Q: Which surface of the target, the UPF0237 protein GX096_08260 from Eubacteriales, does this 91-residue minibinder cover?

Target: MEKALVSVTGVDKPGIIAKVSTALFEMNINVLEISQTILDNYFTMLMIVDVSNVEAAFSDIAKRMDEVGKQLGEVVSIQRADIFDAMHRI

Starting binder: SPVAPLNEHYLDLLAAVALARDDPEKAERFFDVAREEAEDPGVRRLVDIVQFDYRQMPEIVAAIGDAYLERTEGEPPGPFRRRAEEILAEQ

Predicted starting complex, target first:
Amino acid sequence: MEKALVSVTGVDKPGIIAKVSTALFEMNINVLEISQTILDNYFTMLMIVDVSNVEAAFSDIAKRMDEVGKQLGEVVSIQRADIFDAMHRI
Amino acid sequence: SPVAPLNEHYLDLLAAVALARDDPEKAERFFDVAREEAEDPGVRRLVDIVQFDYRQMPEIVAAIGDAYLERTEGEPPGPFRRRAEEILAEQ
């Protein structure tokens, strides 16, 4: 399984999760886990996603995420990561 | 869930960047140190993400970090915030 880490940050507004998740779905990228935090009027979210079945080059996925971010007025980023099932420690 | 511990590290990184935003040389030093010291590949990727986001939109990234610093006022600093504070204190 090839995993990636998606981050979304910016001013909180309706529809952020829906639009990011839809763009991922359209690229055949499955969302495995989500964690979000609201800080004052700001929204932050991390997603672990499965990019194993994507046919696009990773640079094109990253460009698409940036475009989605610009459309939303949010910073949206994606990085390929070899995240194992082991628990992370602080 | 592996994403929950990563989220704590992510917010801690935003706080660290907010502290260092007015000293670009120390901010870059912080990213280098944070990347080198991160043992977990997922945490190392978070450093890359935060550095990229900061370079693209420094004001919003720092503002979110400020909000987290305020929410956590009086709490022990996380490892990234603590490291940033150490770097900022250097001559």

A: It covers a face made mostly of beta strands, where the target's hydrophobic L5, L39, L46 and V75 lie among serines and threonines. The binder uses its N-terminal loop and helices 1, 3 and 4. All structures and effects on binding here are computed predictions, not measurements.

Q: With the best design so far serving as the parent sequence, what does A15G do?

A: It is expected to reduce affinity sharply. Binder A15, in helix 1, has no steady target contact, yet the glycine design cannot be placed reliably. Contacts do not explain this, though glycine may destabilize the helix.

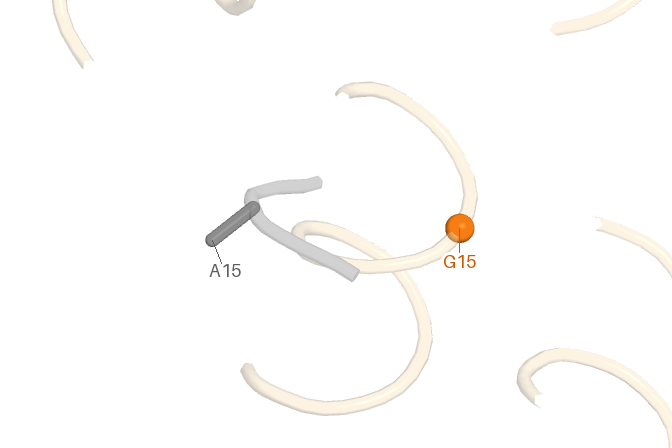
A15G is laid onto the parent's pose, old side chain gray and new orange, with target residues, blue elsewhere, too distant to draw. Here and below, any dashes link polar atoms that lie close in one sampled model; the text follows the consensus of the predictions, so the two can differ.

Q: What about V3L+A67G?

A: This pair is expected to reduce affinity. In the parent, V3 of the N-terminal loop rests against target E33, S35, L46 and I48, while A67 in helix 4 grazes target L39, D40 and Y42. The new design has no dependable binding pose, and either substitution could be responsible.

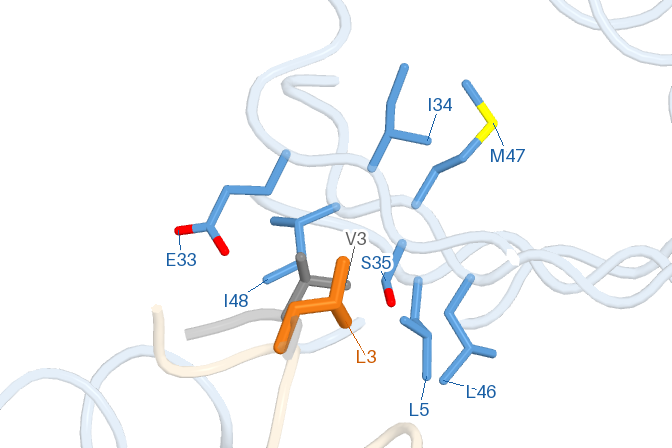
V3L is shown with target E33, S35, L46 and I48.

Q: And A4E+E8W?

A: A large reduction in affinity is expected. Neither binder A4, in the loop, nor E8, in helix 1, touches the target consistently, so lost contacts do not explain why the modelled complex becomes uncertain.

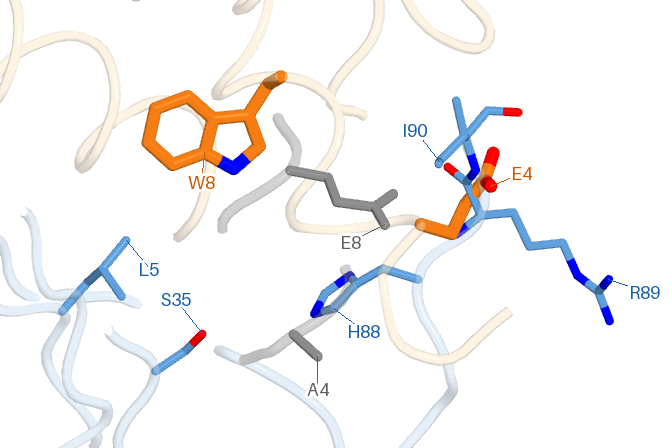
A4E+E8W is laid onto the parent's pose near target L5, S35, H88, R89 and I90.

Q: How does D53H fare?

A: It is expected to reduce affinity greatly. Binder D53, in helix 3, hydrogen-bonds to target S7 and S77 and lies against target V75. With histidine, no reliable pose emerges. A compact carboxylate accepts hydrogen bonds well from serine hydroxyls, and the bulkier ring probably cannot reproduce that geometry.

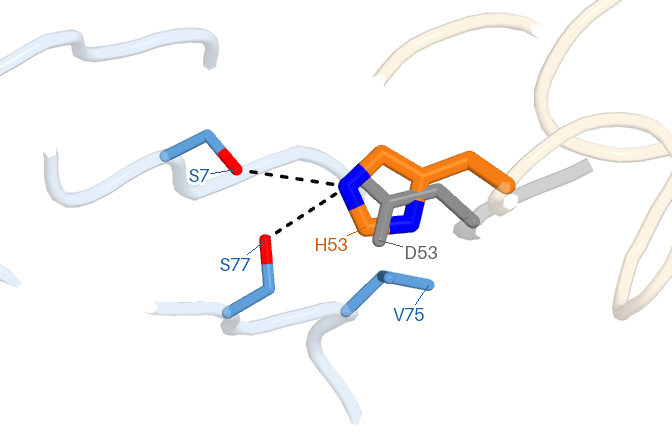
D53H appears beside target S7, V75 and S77.

Q: What happens with N7D+R71Q?

A: Affinity is expected to fall. Binder N7, in helix 1, hydrogen-bonds to target S35 and T37. Binder R71, in helix 4, bonds to the backbone of target I38 and leans on target L39. The new contacts are uncertain. Aspartate lacks asparagine's donor group and glutamine lacks arginine's reach, so either could matter.

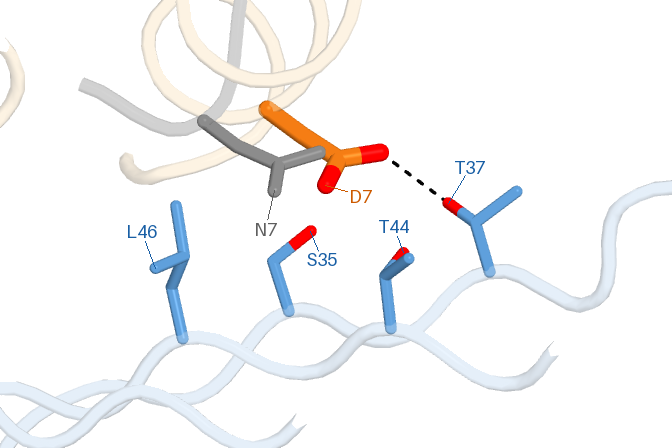
N7D is drawn with target S35, T37, T44 and L46.

Q: What is the prediction for R45L+I64A?

A: Expected affinity is far lower. Binder R45, in helix 3, hydrogen-bonds to the backbone of target R80 and touches target A81, while I64 in helix 4 covers target T9, Y42 and T44. The design finds no convincing placement. Leucine's side chain cannot make that bond and alanine fills less space, but their effects are not separated here.

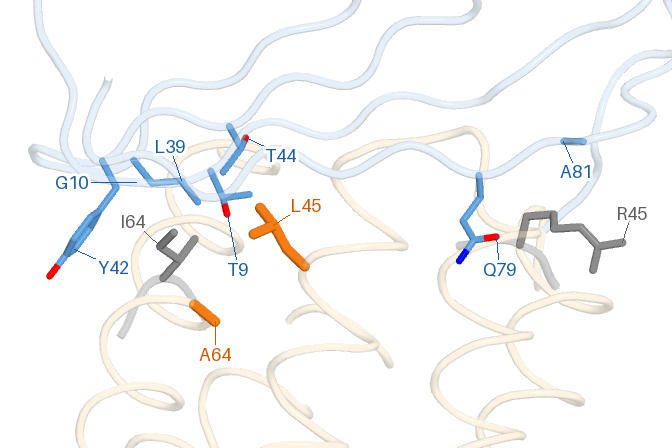
R45L+I64A is laid onto the parent's pose with target T9, Y42, T44, Q79 and A81.

Q: And I49N+I64Q?

A: These are expected to reduce affinity severely. Binder I49, in helix 3, sits against target L5 and Q79, and binder I64 meets the patch around target Y42. With both turned into polar amides, the pose is unresolved, plausibly because burying an amide is costly without hydrogen-bond partners.

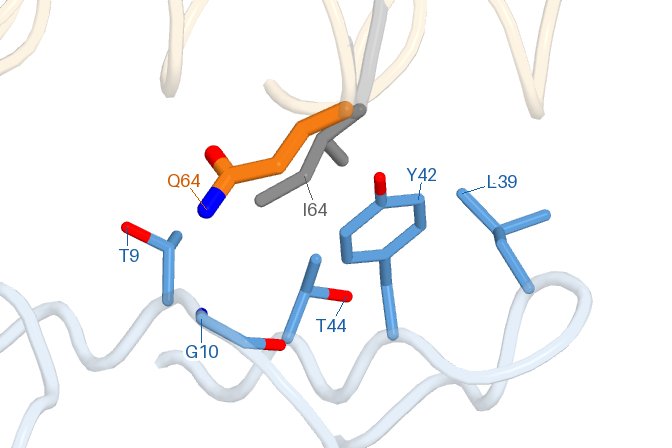
I64Q is laid onto the parent's pose among target T9, G10, L39, Y42 and T44.

Q: What comes of F52L+M57L?

A: Affinity is expected to stay about the same, so the parent sequence is kept. Binder F52, in helix 3, only brushes target S77, and leucine brushes target Q79 instead. At binder loop position 57, leucine meets target V75 as methionine does. Binder D53 loses its hydrogen bond to target S7, with no evident net cost.

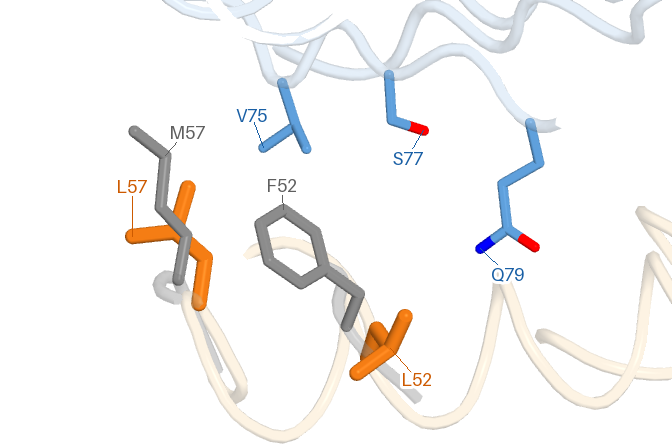
F52L+M57L is shown with target V75, S77 and Q79.

Q: What does I60L do?

A: It is expected to enhance affinity, and this design becomes the parent sequence. In helix 4, both side chains lie against target G10 and Y42, while elsewhere binder R45 loses contact with target A81. The contacts do not explain the gain. Leucine may fit the surface better, or help through its greater helix propensity.

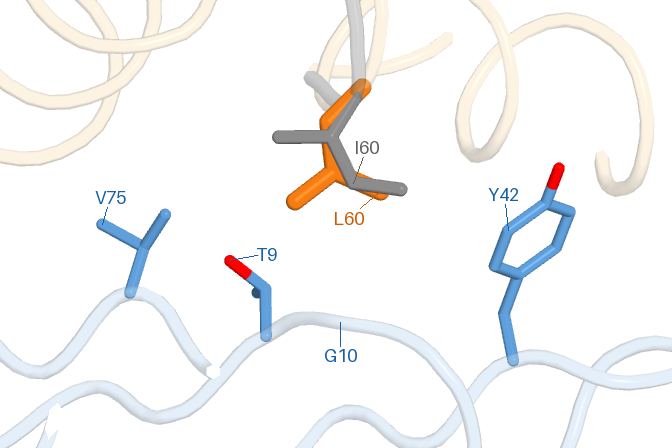
I60L appears with target T9, G10, Y42 and V75.

Q: On that parent, what about N7Q+I64V?

A: Enhanced affinity is expected, and both substitutions carry forward. Binder Q7 keeps asparagine's contact with target S35 and hydrogen bond to target T37. It also lies against target L46 and hydrogen-bonds to that residue's backbone and to target T44. Binder V64 touches target T9 and Y42, as isoleucine does in the parent.

Nearby, binder Y10 trades packing against target T9 for a hydrogen bond, and binder A67 settles against target Y42. The longer amide's reach is a plausible source of the gain, although neither substitution is isolated.

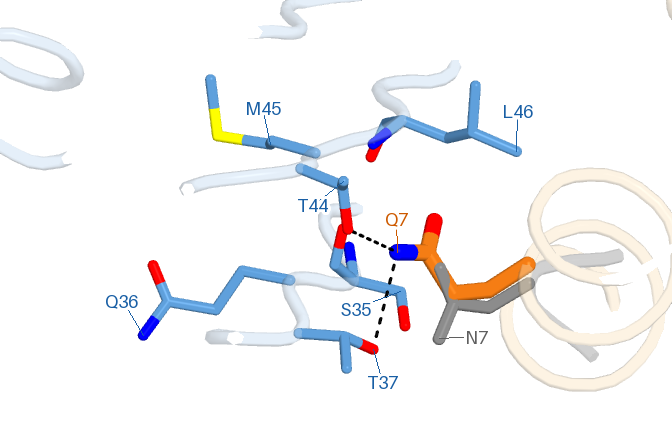
N7Q is drawn among target S35, T37, T44 and L46.

Q: How does D53H+Q56R compare?

A: A steep drop in affinity is expected. Binder Q56, in helix 3, has no lasting target contact, whereas D53 still bonds to target S7 and S77. The design's placement is uncertain. Since D53H alone does similar predicted damage in the starting binder, it is the likelier cause.

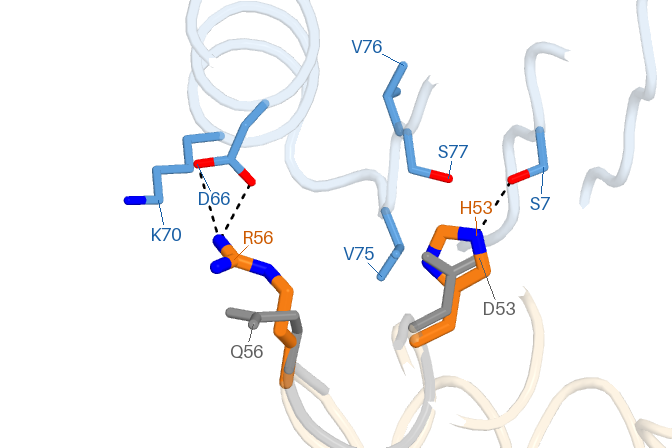
D53H+Q56R is shown with target S7, D66, K70, V75 and S77.

Q: And S1N+L11S?

A: The pair is expected to reduce affinity greatly. Binder S1, at the N-terminus, hydrogen-bonds to target E33, while asparagine merely skims target I34. Binder L11, in helix 1, covers target T37 and T44, but serine makes no steady contact. Binder Q7 also loses its bond to the target L46 backbone, and binder Y10 shifts from target S7 to T44. Leucine may help seat the helix, though the loss at position 1 could contribute.

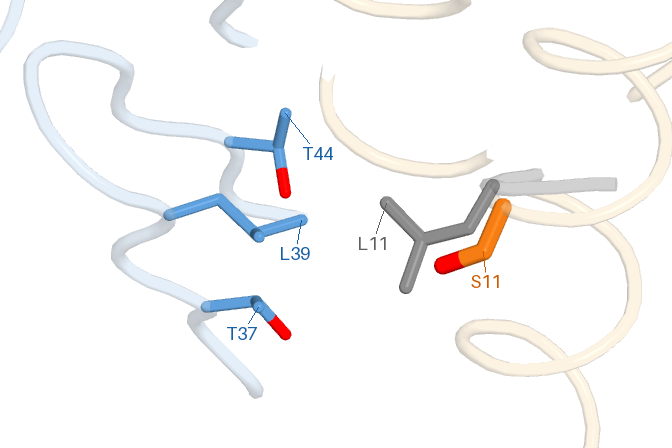
L11S appears beside target T37, L39 and T44.

Q: What does V64A do by itself?

A: It is expected to reduce affinity sharply. Binder V64 fits against target T9 and Y42, and with alanine there is no trustworthy pose. A lone methyl group is probably too small for this patch, which would also fit the R45L+I64A result.

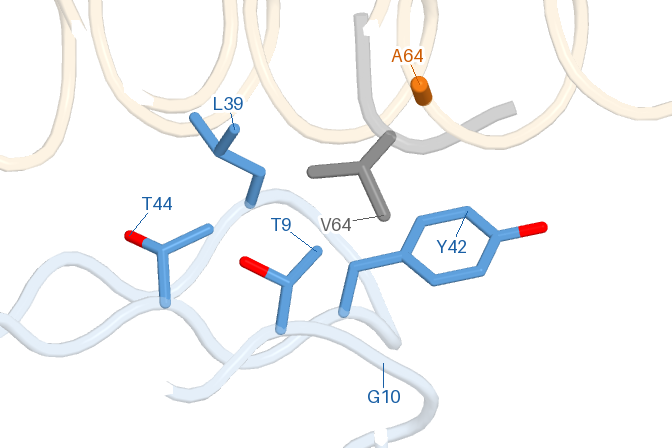
V64A is laid onto the parent's pose near target T9, G10, L39, Y42 and T44.

Q: What about Q7I+V64A?

A: Here too, affinity is expected to be much reduced. Isoleucine cannot make binder Q7's side-chain hydrogen bonds to target T37 and T44, and the complex is poorly defined. However, V64A alone gives a large predicted loss, so this says little about Q7I.

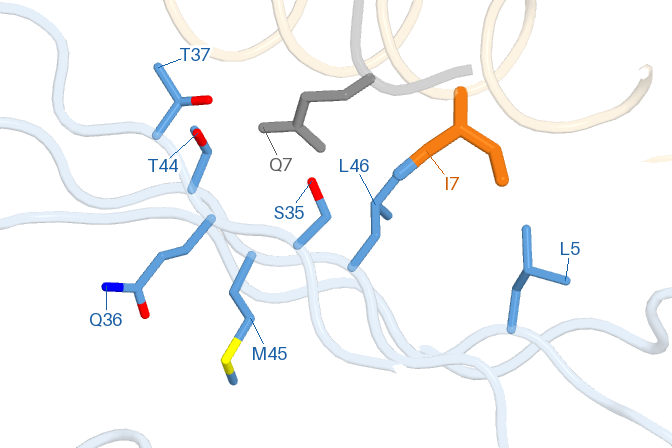
Q7I is shown with target S35, T37, T44 and L46.

Q: And Q7M+A67W?

A: A large reduction in affinity is expected. Methionine has roughly glutamine's length but lacks the amide that bonds to target T37 and T44. Tryptophan may be too bulky where binder A67 meets target Y42. With both changed and no reliable pose, either explanation remains possible.

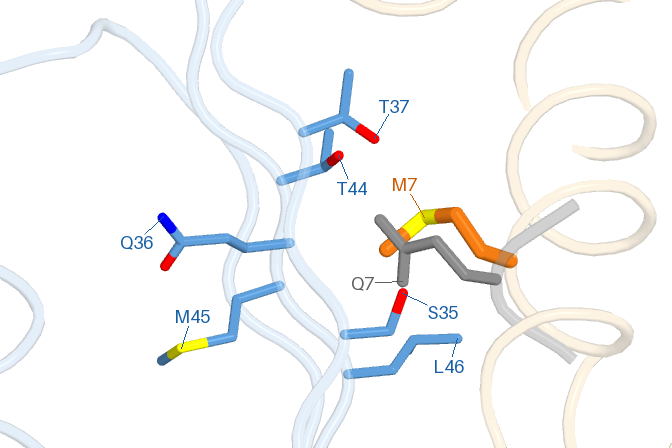
Q7M is drawn beside target S35, T37, T44 and L46.

Q: How does V3Q+Y10F fare?

A: It is expected to enhance affinity, and both substitutions are kept. Binder V3 lies against target E33, S35, L46 and I48, with a backbone hydrogen bond to E33. Binder Q3 gives these up, and its backbone bonds to target R89. In helix 1, F10 retains tyrosine's contact with target L46 but loses the contact with target S7 and the hydrogen bond to target T9.

Binder L6 and Q7 also gain backbone-to-backbone hydrogen bonds with target R89 and I90, respectively. This pairing with the target's C-terminal tail may outweigh the losses, but neither substitution can be credited alone.

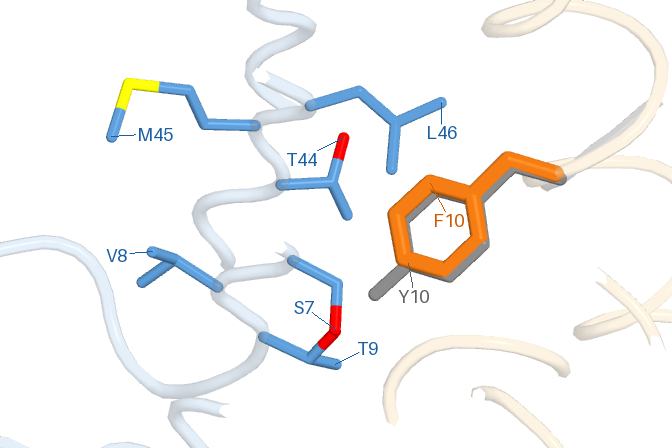
Y10F appears with target S7, T9, T44 and L46.

Q: Which design is best overall?

A: The one carrying V3Q+N7Q+Y10F+I60L+I64V. Its interface is modelled with confidence, and its predicted affinity is far better than the starting binder's.

Final binder: SPQAPLQEHFLDLLAAVALARDDPEKAERFFDVAREEAEDPGVRRLVDIVQFDYRQMPELVAAVGDAYLERTEGEPPGPFRRRAEEILAEQ

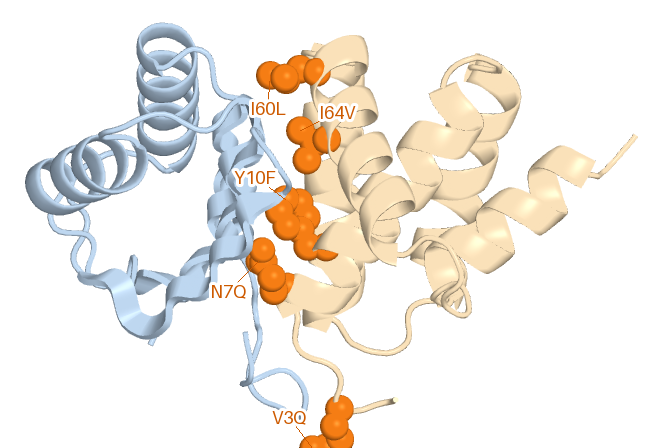
The whole final complex shows the target in pale blue and the binder in pale orange, with side chains that differ from the start as orange spheres.

Q: So what does this target want from a binder?

A: The predictions favor hydrophobic coverage of the strands, with polar groups placed at the target's hydroxyls. On the polar side, they favor aspartate at binder position 53, facing target S7 and S77, and probably glutamine at 7, facing target T37 and T44. Around target T9, G10 and Y42, they favor leucine at binder position 60 and valine or isoleucine at 64.

With less certainty, because the substitutions come in pairs, they favor keeping the binder's hydrophobic L11 and I49, its small A67, and R45 and R71, which reach the target's backbone. Binder Q3 and F10 are favored together, alongside backbone pairing with the target's tail.

The clearest things to avoid in the binder are histidine at 53, alanine at 64 and glycine at 15, a position that appears to matter even without a steady target contact.